# Mutating a nanobody against the exodeoxyribonuclease 7 small subunit

The target is the exodeoxyribonuclease 7 small subunit from Actinomycetes.

Target sequence: MSRSAPRATPPTEPAEAPAQQGDPVSYEAARDELADVVGRLEAGGLSLEESLTLWERGEHLAAVCTRLLAGARSRVEDVLARAEAADED

Starting nanobody, numbered sequentially along the chain: QVQLQESGGGLVQAGGSLRLSCAASGSTSSIKLMGWYRQAPGKEREQVAGILYDYLTRYADSVKGRFTISRDNDTVYLQMNSLKPEDTAVYYCAAGDGSSSWDEEYYDYWGQGTQVTVSS

All structures and binding effects here are computational predictions, not laboratory measurements.

## Trial 1: S99T

The binder's S99, in CDR3, only grazes the target's R40. The S99T variant is predicted to outperform the starting design and becomes the working design.

T99 rests against the target's D36, while the binder's G98 loses its backbone hydrogen bond to the target's R40. Threonine's extra methyl group may supply enough packing to outweigh that loss.

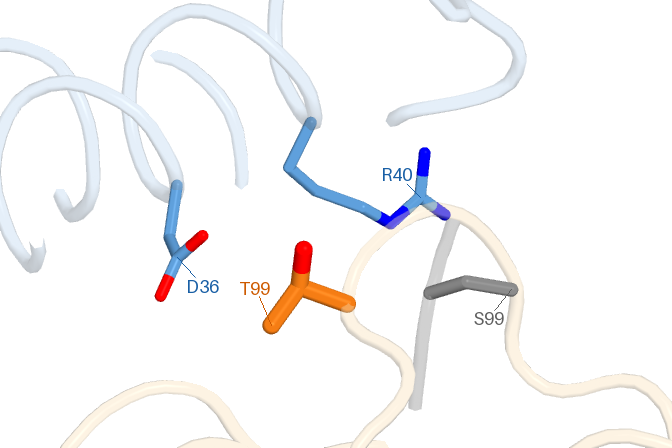
S99T beside target D36 and R40, with the old side chain gray, the new one orange and target residues blue. Here and below, any dashes link polar atoms that lie close in one sampled model; some don't hold up in repeat predictions, and the text doesn't count them.

## Trial 2: S100R

The binder's neighboring S100 brushes the target's R40 and A43. Predicted affinity improves with S100R, so the mutation is kept.

R100 forms a salt bridge with target E42, lies against G39 and hydrogen-bonds to its backbone, and uses its own backbone to bond with R40. Arginine's reach and positive charge plausibly suit this acidic target.

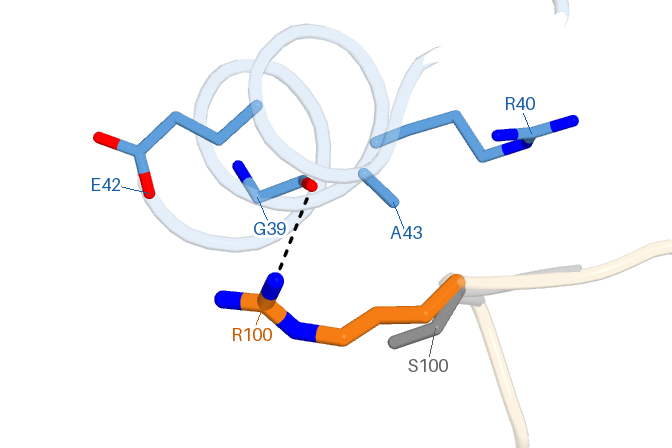
S100R with target G39, R40, E42 and A43.

## Trial 3: S101G

The binder's S101, also in CDR3, has only slight contact with target R40. Relative to the working design, S101G sharply reduces predicted binding and is discarded.

G101 still skims R40, but the binder's R100 loses its backbone hydrogen bond to that residue. Glycine may loosen the loop in this setting.

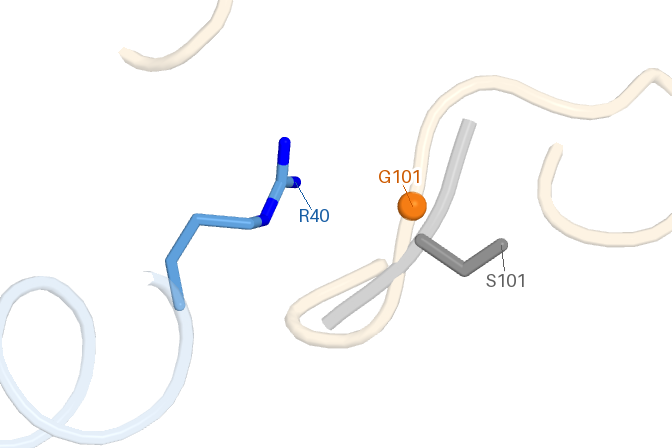
S101G near target R40.

## Trial 4: Y53K

In CDR2, the binder's Y53 lies against target E33 and D36 and hydrogen-bonds to D36. With Y53K, the nanobody is predicted to be a far looser binder than the working design.

The model cannot place it reliably on the target. Lysine complements the acidic residues in charge, but apparently cannot replace the ring's fit.

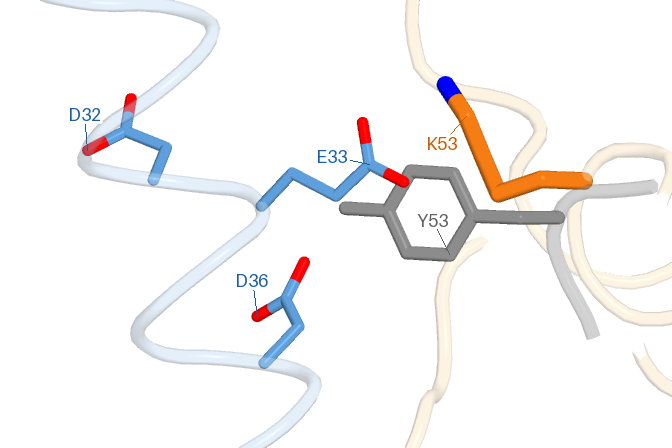
Y53K with target D32, E33 and D36.

## Trial 5: L52F, D54S, G98S and S101G

The binder's L52, in CDR2, leans on target R40, which its S101 grazes. Its D54 and G98 make no lasting contact. After these four mutations, the binder is predicted to bind tighter, and all four enter the working design.

F52 spans target D36, R40 and L54, and the binder's Y55 gains packing against target V37 and L54. S54 and S98 stay out of steady contact, and G101 only skims R40. The binder's L56 leaves target T53, and its R100 again loses the backbone bond to R40.

The larger ring may fill the space between the target's helices better, though no mutation is isolated here. S101G, damaging alone, is accommodated in this combination, so the lost backbone bond cannot be decisive in every context.

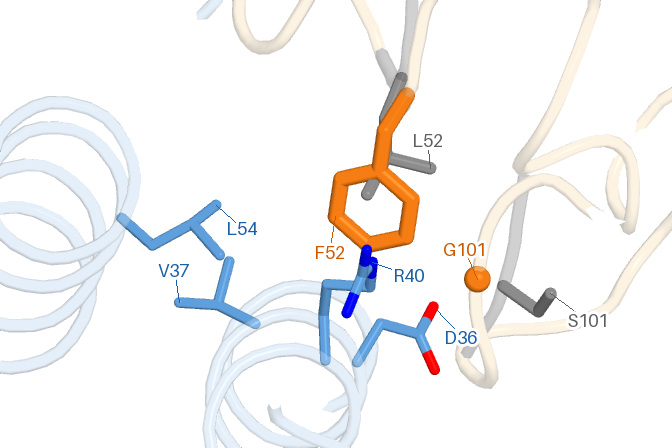
L52F and S101G with target D36, V37, R40 and L54.

## Trial 6: F52L, Y53E, Y55F and T57I

These mutations all fall in CDR2. The binder's F52 covers target D36, R40 and L54, and its Y53 engages E33 and D36. Its Y55 hydrogen-bonds to target E33 and nestles against E33, V37, L54 and R57, while its T57 brushes target E50. Introducing the set greatly lowers predicted binding, so the working design stands.

No dependable binding arrangement emerges. Glutamate beside acidic residues and the loss of Y55's hydroxyl are both plausible causes.

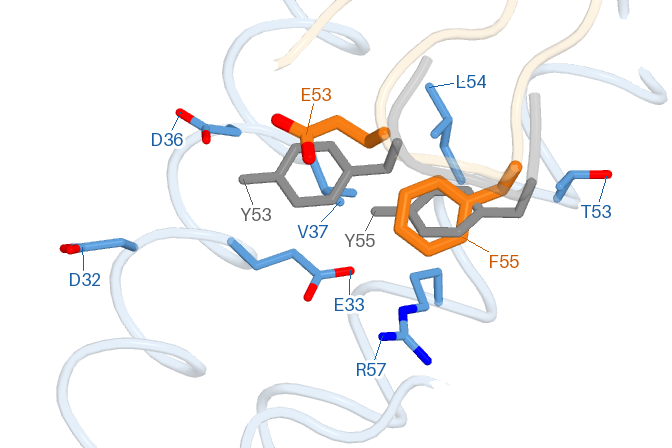
Y55F and Y53E, overlaid on the earlier design's pose, with target D32, E33, D36, V37, T53, L54 and R57.

## Trial 7: Y53R, Y55G, T99Y and G101S

Both CDR2 tyrosines, which flank target E33, are replaced, along with the binder's T99 at target D36 and G101 near R40. The variant is predicted to underperform the working design by a wide margin.

Its placement is uncertain. Removing both rings probably strips away central packing, though the CDR3 mutations may contribute.

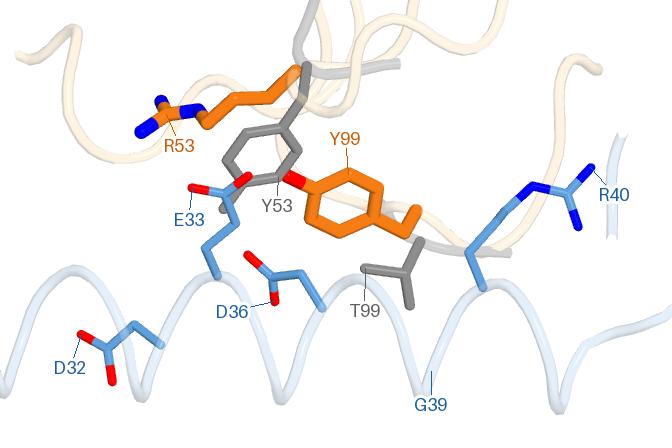
T99Y and Y53R, overlaid on the earlier design's pose, with target D32, E33, D36, G39 and R40.

## Trial 8: Y55G

This trial changes only the binder's Y55, which contacts target E33, V37, L54 and R57. Predicted affinity is severely compromised.

The model finds no trustworthy complex. Glycine offers neither a packing surface nor a hydroxyl, which suggests that this side chain helps anchor the binder.

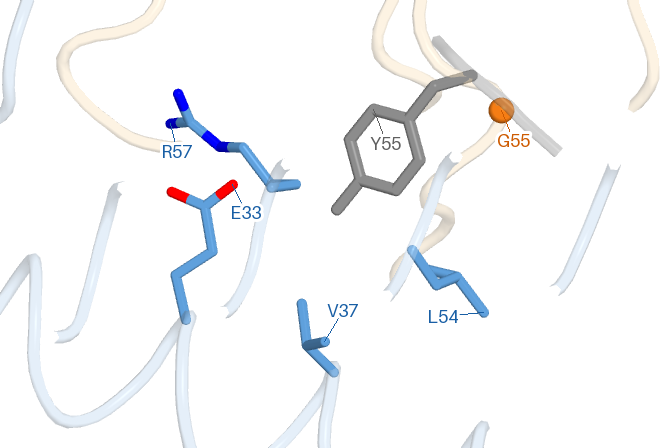
Y55G with target E33, V37, L54 and R57.

## Trial 9: M34F, F52L, G96A and D97E

Of these binder residues, only F52 holds steady contact, with target D36, R40 and L54. M34 lies in CDR1, and G96 and D97 in CDR3. Together the mutations reduce predicted binding substantially and are dropped.

L52 merely grazes target R40 and L54, and the other new residues make no stable contact. The binder's Y55 loses target V37 and L54, while its L56 regains T53. This reverses packing changes from trial 5, suggesting that F52 helps seat Y55, although the other mutations could alter loop shape.

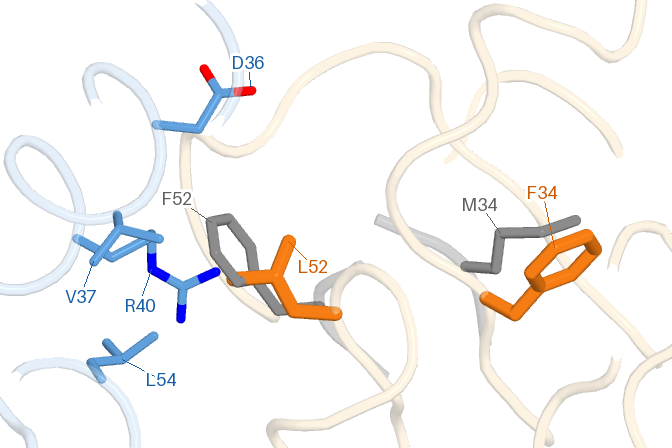
F52L and M34F with target D36, V37, R40 and L54.

## Trial 10: Y53K, Y55H, L56V and G101A

Besides the tyrosines around target E33, this trial changes the binder's L56, which rests on target E50 and L54, and G101, near R40. The result is a far looser predicted binder than the working design.

The complex is poorly defined. Y53K was already damaging in an earlier background, so little can be inferred about the other mutations.

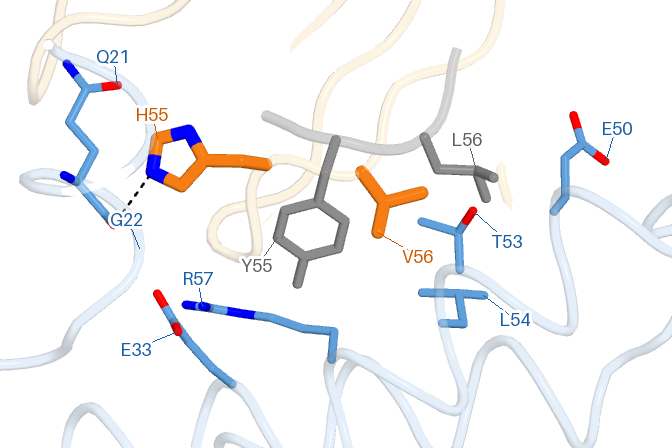
Y55H and L56V with target Q21, G22, E33, E50, T53, L54 and R57.

## Trial 11: Y53W, Y55Q, T57V and T99K

The binder's Y53 and T99 contact target D36, its Y55 bonds to E33, and its T57 skims E50. After these mutations, it is expected to bind much more loosely than the working design.

The model settles on no reliable orientation. Tryptophan's bulk may fit poorly, but the individual effects cannot be separated.

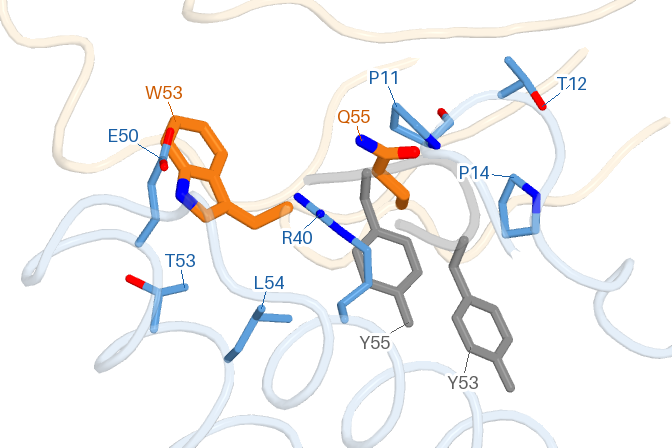
Y55Q and Y53W with target P11, T12, P14, R40, E50, T53 and L54.

## Trial 12: Y55M

The binder's Y55 combines a hydrogen bond to target E33 with packing across two helices. Introducing Y55M lowers predicted binding steeply, and tyrosine stays.

M55 still reaches target V37, L54 and R57, and the binder's L56 picks up T53, but position 55 loses all contact with E33. Hydrophobic packing alone appears insufficient.

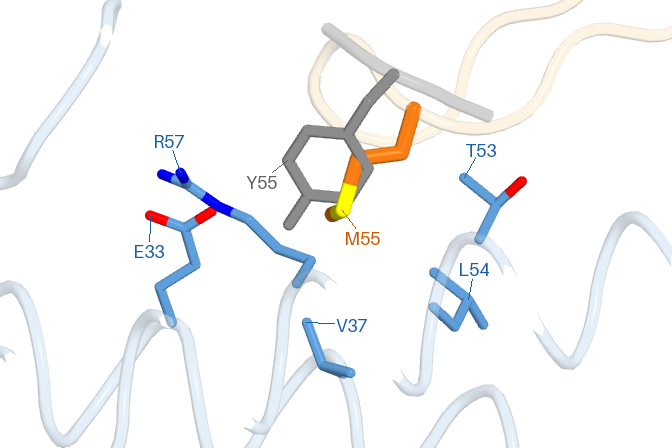
Y55M with target E33, V37, T53, L54 and R57.

## Trial 13: Y53F

This mutation removes the hydroxyl from the binder's Y53, the hydrogen-bond partner of target D36. The variant's predicted binding underperforms the working design, though less drastically than in the preceding trial.

F53 still lies against target E33 and D36, and the binder's L56 gains T53, but the hydrogen bond is gone. The ring seems to preserve the binding arrangement, with the hydroxyl adding strength.

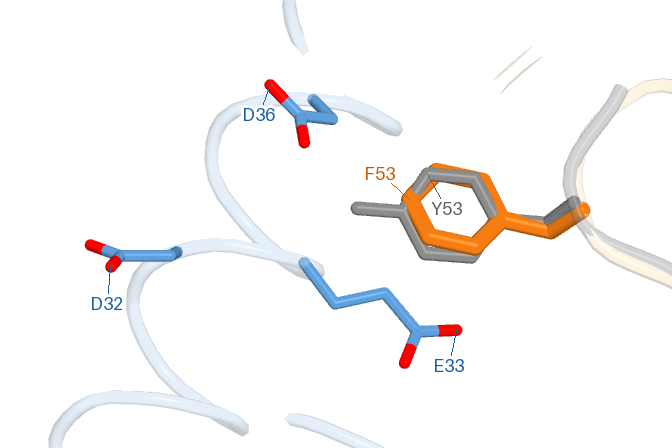
Y53F with target D32, E33 and D36.

## Trial 14: Y53K, L56G, T99F and R100K

The binder's Y53 and T99 meet target D36, and its L56 meets E50 and L54. Its R100 now only brushes target R40 and A43. Predicted affinity for this variant is heavily compromised.

No credible placement is found. Y53K may be enough to explain this, and glycine also removes leucine's packing surface.

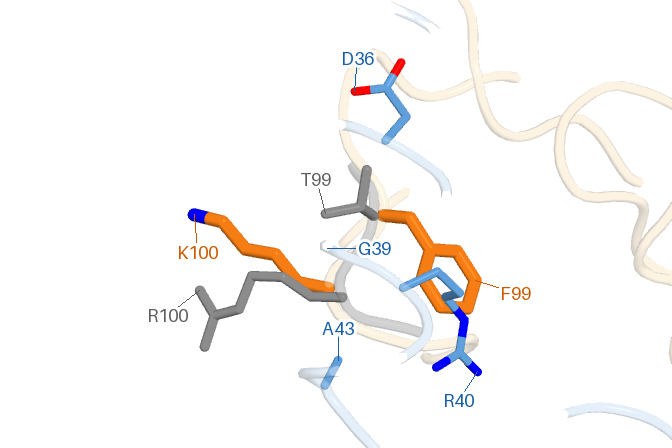
T99F and R100K, overlaid on the earlier design's pose, with target D36, G39, R40 and A43.

## Trial 15: Y55P

Proline replaces the binder's Y55, whose ring and hydroxyl engage target E33, V37, L54 and R57. Predicted binding falls far below that of the working design.

P55 touches only target T53 and R57. Its compact ring probably cannot span the site, and it may also distort CDR2.

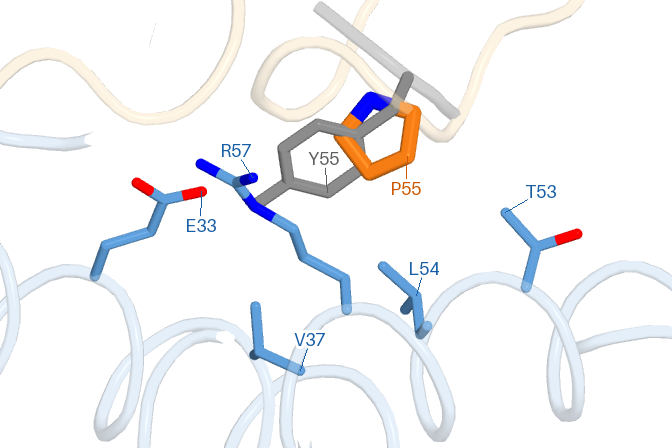
Y55P with target E33, V37, T53, L54 and R57.

## Trial 16: F52E, Y53G, T99F and R100T

The binder's F52, Y53 and T99 surround target D36, while its R100 skims R40 and A43. Replacing them gives a much looser predicted binder than the working design.

The model cannot position it with confidence. Losing both CDR2 rings and adding negative charge near D36 are plausible contributors.

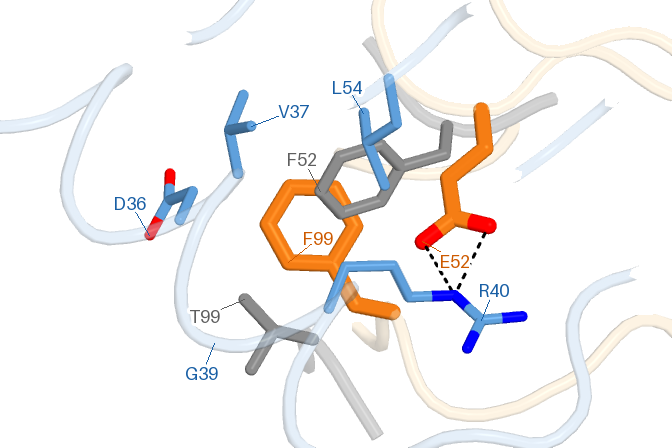
F52E and T99F with target D36, V37, G39, R40 and L54.

## Trial 17: F52V, Y53L, Y55W and R100K

This trial replaces the binder's three aromatic CDR2 residues, which cover target E33, D36, V37, R40, L54 and R57, plus R100 near A43. The variant is expected to bind far more loosely than the working design.

Its binding geometry is unresolved. The CDR2 replacements remain hydrophobic, so shape and hydroxyl placement probably matter too.

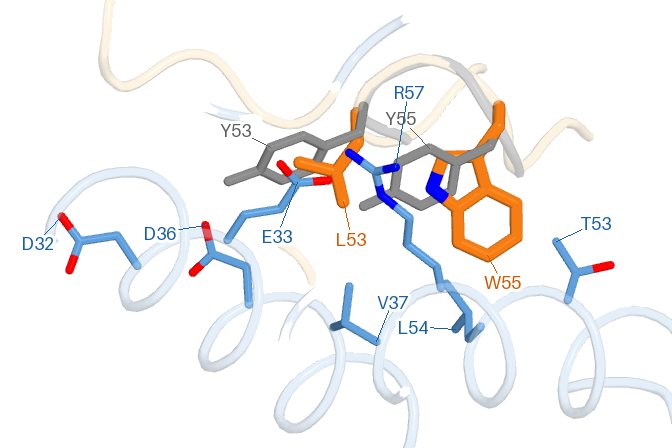
Y55W and Y53L, overlaid on the earlier design's pose, with target D32, E33, D36, V37, T53, L54 and R57.

## Trial 18: Y55Q

Glutamine alone replaces the binder's Y55, the partner of target E33, V37, L54 and R57. Introducing Y55Q lowers predicted binding, though less than the other single substitutions here, and it is not kept.

Q55 retains only target R57, while the binder's L56 gains target L46 and T53. That repacking may partly compensate, but the contacts do not clearly explain why glutamine fares better than methionine.

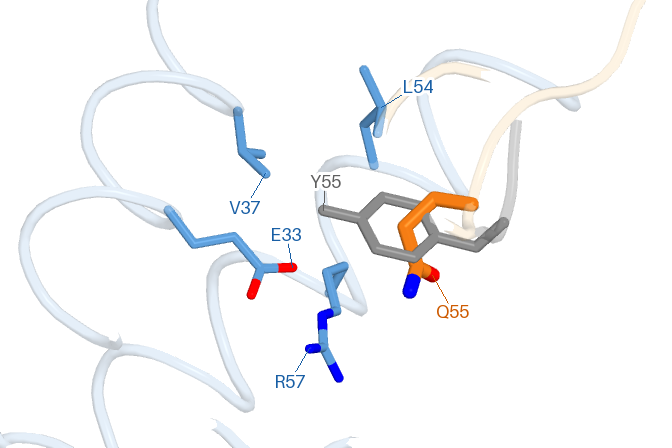
Y55Q with target E33, V37, L54 and R57.

## The best design

The working design from trial 5 is the best overall, carrying L52F, D54S, G98S, S99T, S100R and S101G. It is predicted to bind far better than the starting nanobody, with a confidently modelled interface.

Final sequence: QVQLQESGGGLVQAGGSLRLSCAASGSTSSIKLMGWYRQAPGKEREQVAGIFYSYLTRYADSVKGRFTISRDNDTVYLQMNSLKPEDTAVYYCAAGDSTRGWDEEYYDYWGQGTQVTVSS

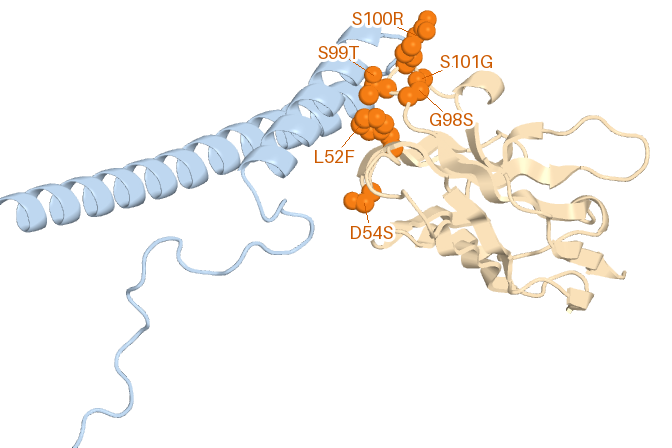
The final complex, with the target pale blue, the binder pale orange and the side chains that differ from the start as orange spheres.

## What this target wants

The predictions favor an aromatic CDR2 laid across the target's helices. Binder positions 53 and 55 suit tyrosine, whose ring packs while its hydroxyl bonds to target D36 or E33, respectively. Phenylalanine appears to suit position 52, bridging target D36, R40 and L54, although it is never tested alone.

Around this core, the binder's K32 forms a salt bridge with target D36, its T99 adds compact packing there, and its L56 covers target E50 and L54. Arginine is favored over serine at binder position 100, though its early salt bridge is absent from the final interface.

The predictions argue against replacing either tyrosine, whether with a complementary charge at 53 or a purely hydrophobic or small residue at 55. Glycine at binder position 101 calls for caution, since its predicted effect depends on the accompanying mutations.